# Fitting a nanobody to a universal stress protein

How does a binder grip a surface that mixes charged side chains, nonpolar patches and exposed backbone? Polar groups give up water on burial and need replacement partners, while nonpolar groups need a close fit. That is the problem at this site on a universal stress protein from Arthrobacter, where strands lie beside a helix.

Target sequence: MNNDDGARRPLVLVGVDGSPHAHHALREARRFAGLLGCDIEVLTAWQYPLMVEPTAAYQWNPADDARELLQASVRDVFGSEEPTGVARTIQQGQAAHLLIEASRHAELLVVGCRGHGGFAGLLLGSVSSAVAAHAHCSVLITHIEHVS

Starting nanobody (VHH): QVQLQESGGGLVQAGGSLRLSCAASGRTSSILAMGWFRQAPGKEREFVAAITLFSGSTKYVDSVKGRFTISRDNSKNTVYLEMNSLKPEDTAVYYCGASGTDSWKRIARGYLNYWGQGTQVTVSS

Computed backbone of the complex, before any changes:
């Protein structure tokens, strides 16, 4: 009922790129937000490739991809198209930079240890490393246990 | 790379009505919310109303609740502000804003990515 005071609730920020690591991070963000009484903001970054221009034959829009990926992730984790207390952000830019800036307004930033193209043997991807070094709030880096 | 064009402003008598429109063009799939802000002479820009494009949820500043209604067209590229029971204190330049977030915390504080040029609304006594 008191929608005008929604800005006062603490916030858990989570970066999502559609990878299994990001989906696990989103599940953990849900769990911690529930325990801490926080709202959640789910952020997906997108960019046009700087060296490629769309041609008349191909009308590619990475913002559409980011929007669909973000909504699919929210639906998958929360079981609902419109979960209470969950805000969505798609934004043009480098993921680490956007997350670091958005962390100024969050109590906790949650990211997976790797992103979409993570390699076995790497401890952290470039986003999680940069966020750990530069975020303006506490950072939770989540790990998926190996299953094999 | 989103362009916003407001229309529908003008002069109206107190108690009257106006309908503002804001059409978005360009990279509109990057927008998750659109809304209206206003700035009276000598004052800071203040939030009026917004609508999220994913769910259609709306929020209003208290001074306009029950008098103003924000809505969108089927394409989600145009939003409207129906302003009824207008008062002289509603006189301002009204700006359309668009954002890549549906976070009410960011929207209400005017943290939006794109802005229109504004349309004047004048309510005479």
């Amino acid at each position: 009922m008191n929608n005008d005071d929604g800005a006062r609730r603490p916030l858990v920020l989570v970066g999502v790129d559609g990878s299994p690591h990001a989906h696990h991070a989103l599940r953990e963000a849900r769990r911690f937000a529930g325990l801490l009484g926080c709202d959640i903001e789910v952020l997906t970054a997108w960019q046009y490739p700087l060296m490629v221009e769309p041609t008349a034959a191909y009308q590619w829009n990475p913002a559409d991809d980011a929007r669909e990926l973000l909504q699919a992730s929210v639906r998958d984790v929360f079981g609902s198209e419109e979960p209470t207390g969950v805000a969505r952000t798609i934004q043009q830019g480098q993921a680490a930079h956007l997350l670091i800036e958005a962390s100024r307004h969050a109590e906790l930033l949650v990211v997976g240890c790797r992103g979409h193209g993570g390699f076995a043997g790497l401890l952290l991807g470039s986003v999680s490393s940069a966020v750990a070094a530069h975020a303006h709030c506490s950072v939770l880096i989540t790990h998926i246990e190996h299953v094999s | 790379q989103v362009q916003l064009q407001e229309s529908g402003g003008g002069l109206v008598q107190a108690g009257g009505s106006l309908r503002l429109s804001c059409a978005a063009s360009g990279r509109t799939s990057s927008i998750l919310a659109m809304g209206w802000f206003r700035q009276a002479p000598g004052k800071e820009r203040e939030f009026v109303a917004a609508i999220t494009l994913f769910s259609g949820s709306t929020k209003y500043v208290d001074s306009v609740k029950g008098r103003f209604t924000i809505s969108r067209d089927n394409s989600k590229n145009t939003v409207y502000l129906e302003m009824n029971s207008l008062k002289p204190e509603d006189t301002a330049v009204y700006y359309c804003g668009a954002s890549g977030t549906d976070s009410w915390k960011r929207i209400a504080r005017g943290y939006l990515n794109y802005w229109g040029q504004g349309t004047q609304v004048t309510v005479s006594s």

Numbering is sequential along each chain, with no antibody scheme, and CDR1 to CDR3 are the nanobody's binding loops. Every structure and effect here is a computational prediction, and binding has not been measured. Each round mutates the best design so far and is judged against it.

## Round 1

What does p.Lys105Gly do in CDR3? The predicted effect is strongly negative. The lysine rests against target Ala7, whereas the glycine variant has no reliable placement. That contact hardly explains so much, but glycine may also make the loop too flexible.

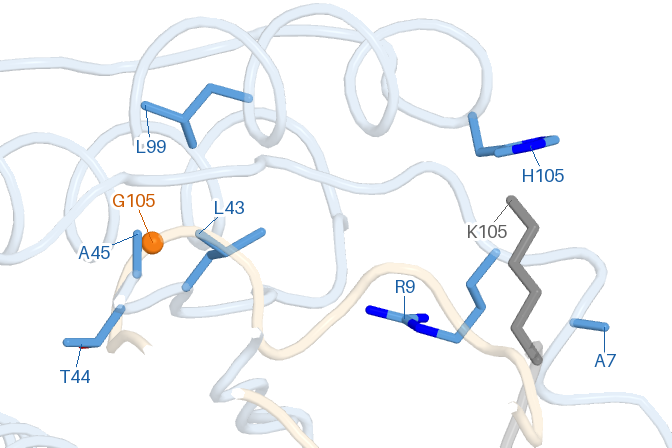
The p.Lys105Gly variant is laid onto the earlier pose near target Ala7 and Arg9, with the old side chain gray, the new one orange and target residues blue. These views use one predicted model apiece and draw its polar contacts as dashes; the text counts only contacts that most of the models share.

## Round 2

How does p.Leu32Glu fare in CDR1? It has a large negative predicted effect. Leucine lies against target Arg88, Thr89 and Ile90, and with glutamate the docking becomes uncertain. Burying a carboxylate probably costs more than the nearby arginine repays.

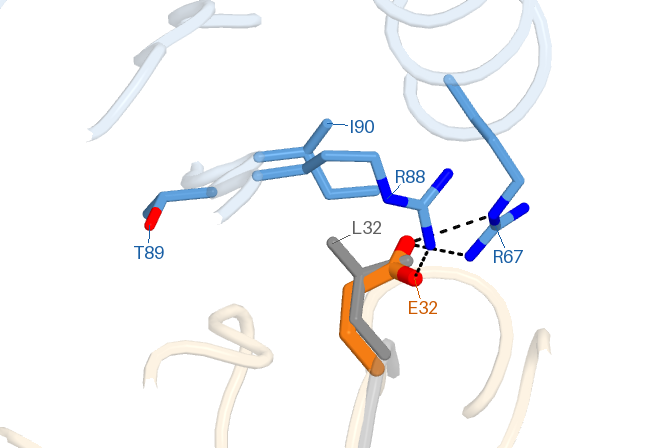
Mutation p.Leu32Glu is shown with target Arg67, Arg88, Thr89 and Ile90.

## Round 3

What about the opposite charge, p.Leu32Arg? The predicted effect is also strongly negative. Leucine's fit against the target strand gives way to no dependable arrangement. Since both charges fare badly, nonpolar shape seems to be what matters.

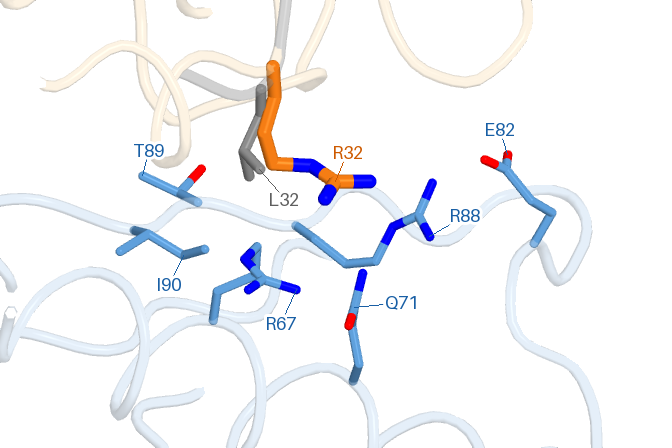
Mutation p.Leu32Arg is shown with target Arg67, Arg88, Thr89 and Ile90.

## Round 4

What follows from p.Ser29Tyr in CDR1? Its predicted effect is negative. Serine hydrogen-bonds to target Asn61 and Asp64; tyrosine instead leans on Asn61, Ala63 and Asp64 without those bonds. The ring may be too bulky beside the helix, and a new salt bridge from binder Lys105 to target Asp39 does not compensate.

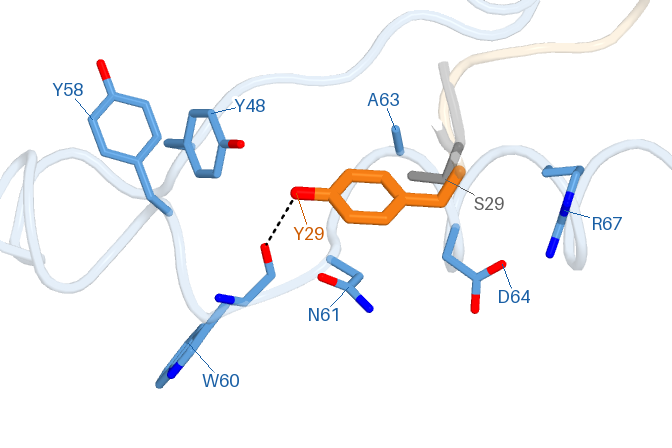
Mutation p.Ser29Tyr is shown with target Asn61, Ala63 and Asp64.

## Round 5

Where does p.Asp102Gln in CDR3 lead? To a strongly negative predicted effect. Aspartate forms a salt bridge with target Arg88 and hydrogen-bonds to its backbone, while the glutamine variant cannot be placed with confidence. A longer, neutral side chain forfeits the charge pair and probably upsets the backbone pairing.

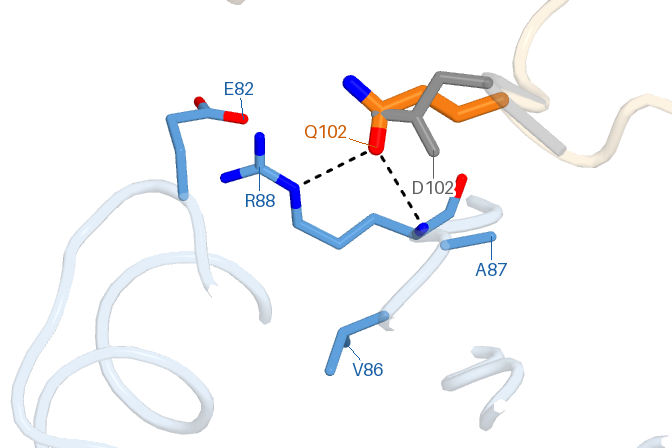
Mutation p.Asp102Gln is shown with target Val86, Ala87 and Arg88.

## Round 6

What happens with p.Thr101Ala in CDR3? The predicted effect comes out negative. Threonine hydrogen-bonds to target Thr89 and the backbone of Arg88. Alanine still touches Thr89 but makes neither bond, suggesting that the hydroxyl helps secure the loop.

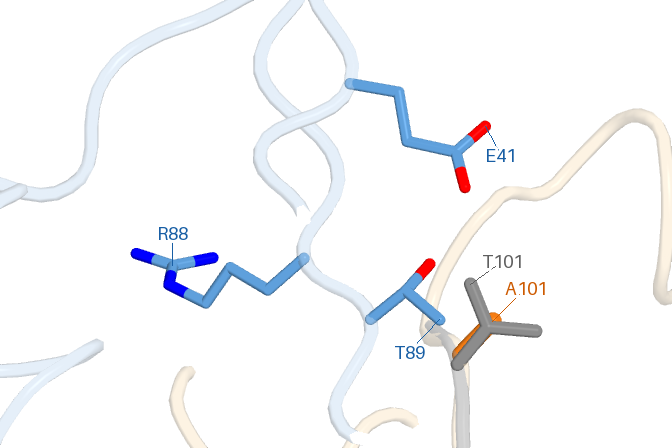
Mutation p.Thr101Ala is shown with target Arg88 and Thr89.

## Round 7

How does p.Gly100Met play out in CDR3? The predicted effect is essentially neutral, and glycine stays. Methionine preserves glycine's backbone hydrogen bond with target Ile90 and reaches Gln91, while the nanobody shifts and its Ser29 meets target Ala63. There seems to be room here, but bulk alone earns little.

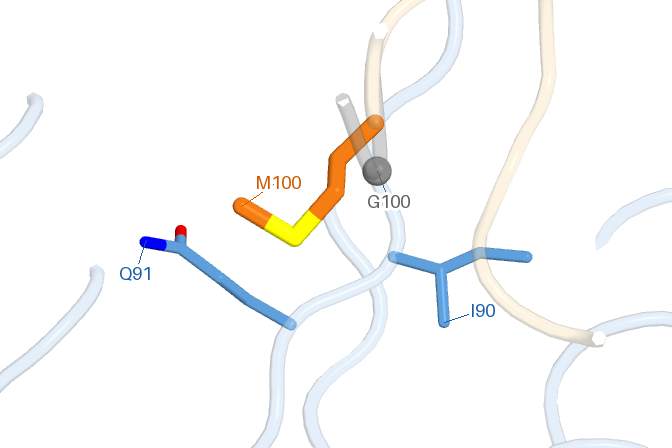
Mutation p.Gly100Met is shown with target Ile90 and Gln91.

## Round 8

And p.Gly100Asn? The predicted effect is positive, making this the best design so far. Asparagine keeps the backbone pairing with target Ile90 and adds a side-chain hydrogen bond to that residue's backbone, a plausible source of the gain. Elsewhere, binder Ser29 gains contact with target Ala63 and a backbone hydrogen bond to Arg67, and binder Lys105 pairs with target Asp39.

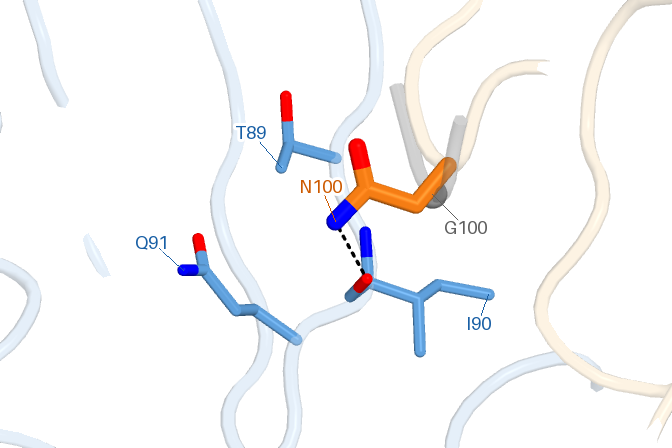
Mutation p.Gly100Asn is shown with target Thr89, Ile90 and Gln91.

## Round 9

What comes of p.Leu32Gln? A large negative effect is predicted. Leucine now nestles against target Arg67 as well as Arg88, Thr89 and Ile90, but glutamine leaves the complex poorly defined. Even an uncharged polar group appears unsuited to this spot.

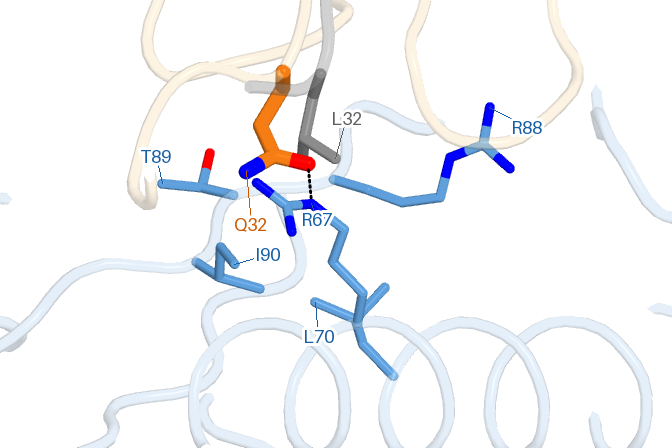
Mutation p.Leu32Gln is shown with target Arg67, Leu70, Arg88 and Ile90.

## Round 10

How is p.Thr101Arg received? Its predicted effect is sharply negative. Arginine still touches target Thr89 and forms a salt bridge with Glu41, but like alanine it loses threonine's hydrogen bonds, which appear to be worth more. Binder Lys105 also approaches the like-charged target Arg9, although binder Arg109 moves away from target Arg8.

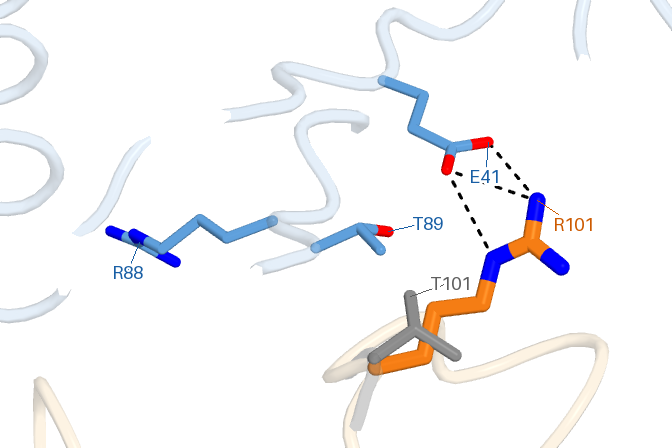
Mutation p.Thr101Arg is shown with target Glu41, Arg88 and Thr89.

## Round 11

What does p.Ser29Gly bring? A positive predicted effect, so it joins Asn100 in the best design so far. Serine's hydrogen bonds to target Asn61, Asp64 and Arg67 disappear, and glycine only grazes the surface, while binder Thr28 gains a backbone hydrogen bond to Arg67. Given the tyrosine result, smallness or backbone freedom probably matters more here than serine's bonds.

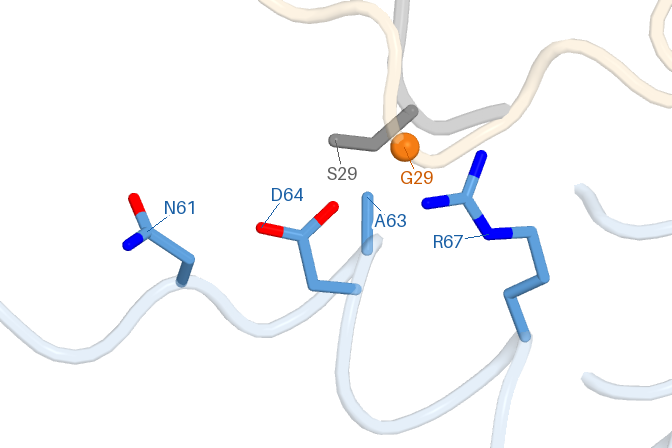
Mutation p.Ser29Gly is shown with target Asn61, Ala63, Asp64 and Arg67.

## Round 12

What difference does p.Phe54Tyr make in CDR2? The predicted effect is strongly negative. Both rings sit against target Arg67, Gln71 and Arg88, and a backbone hydrogen bond to Arg67 passes from binder Thr28 to Gly29. These contacts do not explain the drop; the added hydroxyl may be buried without a partner.

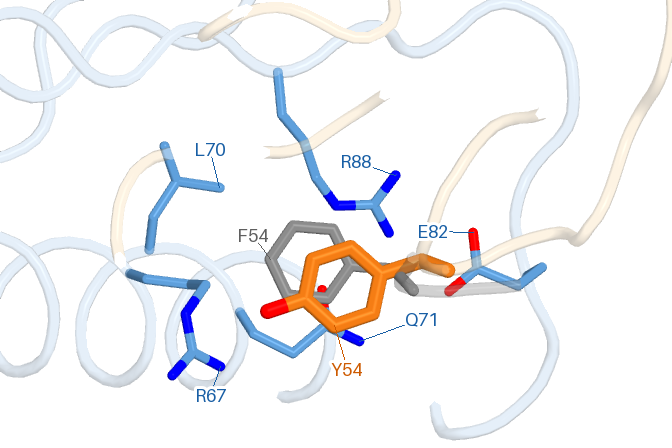
Mutation p.Phe54Tyr is shown with target Arg67, Gln71 and Arg88.

## Round 13

How does p.Ser55Pro affect CDR2? Its predicted effect is large and negative. Proline touches target Glu82 as serine does, but its rigid ring may reshape the loop: binder Phe54 trades its packing against target Arg88 for a backbone hydrogen bond. Binder Ser57 gains a bond to Glu82, binder Lys105 loses one to target Arg9, and Gly29 again replaces Thr28 as the partner of Arg67.

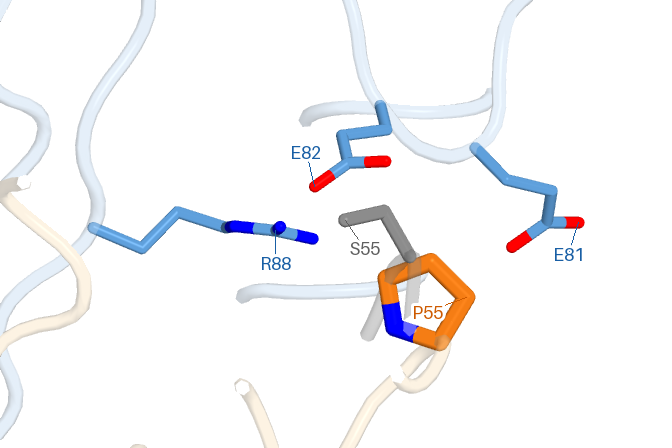
Mutation p.Ser55Pro is shown with target Glu81, Glu82 and Arg88.

## Round 14

What is the result of p.Leu53Trp in CDR2? The predicted effect is positive, and tryptophan enters the best design so far. Both residues contact target Arg67, but a broad aromatic face may suit its flat, charged tip better. The backbones of binder Gly29 and Ile31 also gain hydrogen bonds to Arg67, though binder Asp102 comes near the like-charged target Glu82.

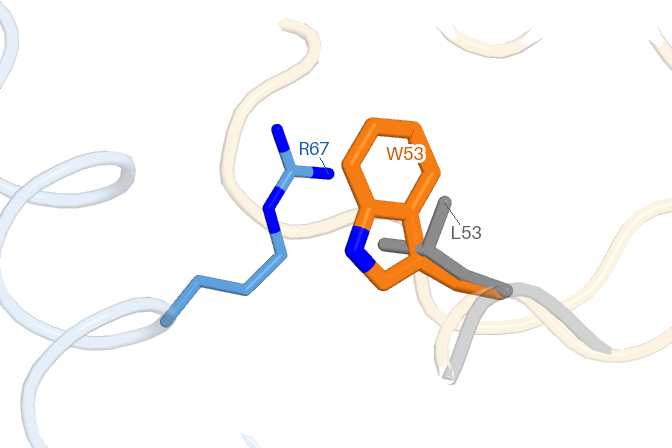
Mutation p.Leu53Trp is shown with target Arg67.

## Round 15

How does p.Leu32Thr turn out? The predicted effect is heavily negative. Threonine only brushes target Arg67, Arg88 and Ile90, where leucine fits closely. Binder Thr28 and Trp53 lose their hold on Arg67, and Asn100 loses its extra bond to Ile90, despite a new bond from binder Ser30 to target Trp46. Leucine's nonpolar bulk seems to support the surrounding interface.

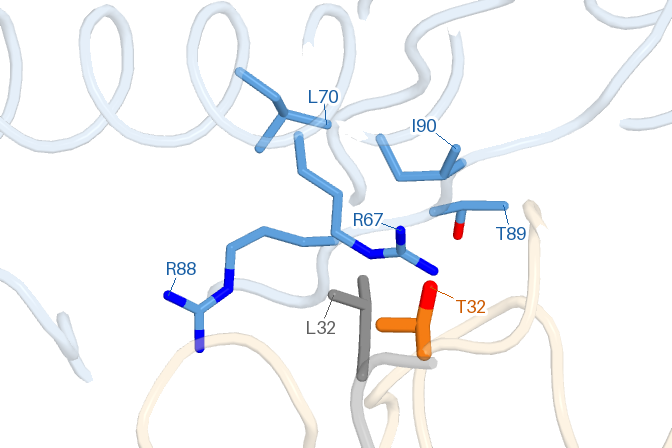
Mutation p.Leu32Thr is shown with target Arg67, Leu70, Arg88 and Ile90.

## Round 16

What does p.Thr28Trp change in CDR1? Here the predicted effect is negative. Threonine's backbone hydrogen-bonds to target Arg67, whereas tryptophan scarcely reaches it. The large ring may pull the backbone out of position.

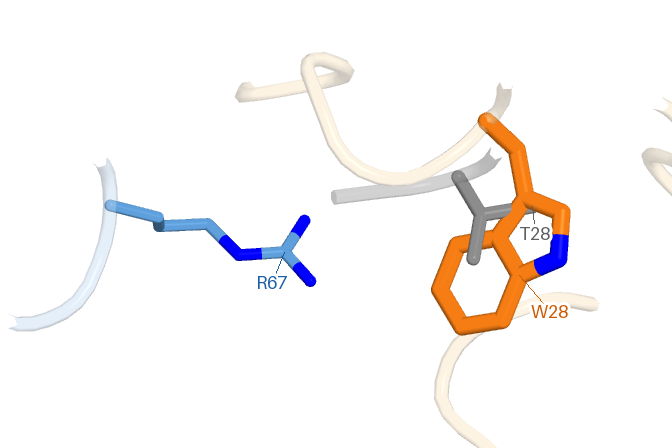
Mutation p.Thr28Trp is shown with target Arg67.

## Round 17

How does p.Asn100Arg compare? A negative effect is predicted. Arginine retains the backbone pairing and contact with target Ile90 and extends to Gln91, while binder Phe54 gains contact with target Leu70. However, asparagine's extra hydrogen bond is gone. As with methionine, reaching Gln91 seems a poor substitute for it.

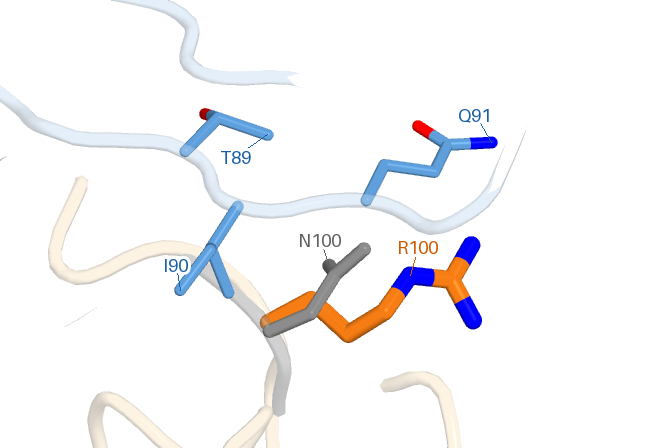
Mutation p.Asn100Arg is shown with target Thr89, Ile90 and Gln91.

## What does this target want from a binder?

The best design overall carries p.Ser29Gly + p.Leu53Trp + p.Gly100Asn. Its predicted effect relative to the start is strongly positive, and its interface is modelled with confidence.

Final sequence: QVQLQESGGGLVQAGGSLRLSCAASGRTGSILAMGWFRQAPGKEREFVAAITWFSGSTKYVDSVKGRFTISRDNSKNTVYLEMNSLKPEDTAVYYCGASNTDSWKRIARGYLNYWGQGTQVTVSS

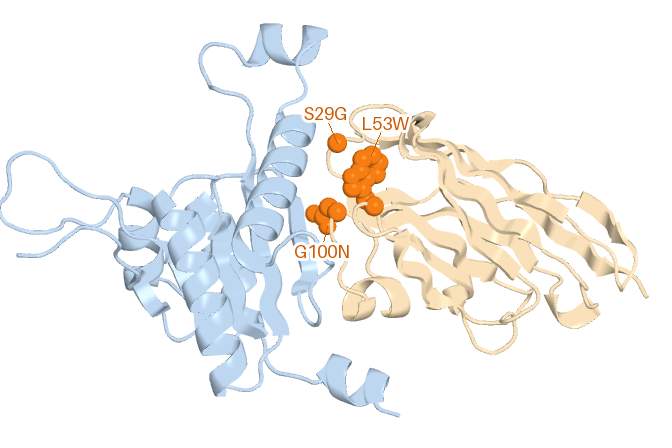
The final complex shows the target in pale blue and the binder in pale orange, with side chains that differ from the start as orange spheres.

Along the target strand from Arg88 to Ile90, the predictions favor short polar side chains in CDR3: Asn100 bonding to the backbone of Ile90, Thr101 bonding to Arg88 and Thr89, and Asp102 pairing with the charge of Arg88. Binder Arg106 adds a salt bridge to target Glu41, though its importance is untested.

Around target Arg67, they favor nonpolar Leu32, aromatic Trp53 and Phe54, and a tiny residue at binder position 29, with the CDR1 backbone supplying hydrogen bonds.

They disfavor polar or charged replacements for binder Leu32, large rings at positions 28 and 29, a hydroxyl on the ring at 54, proline at 55 and glycine at 105. Above all, they favor keeping CDR3's hydrogen bonds to the strand over trading them for longer reach or a new salt bridge.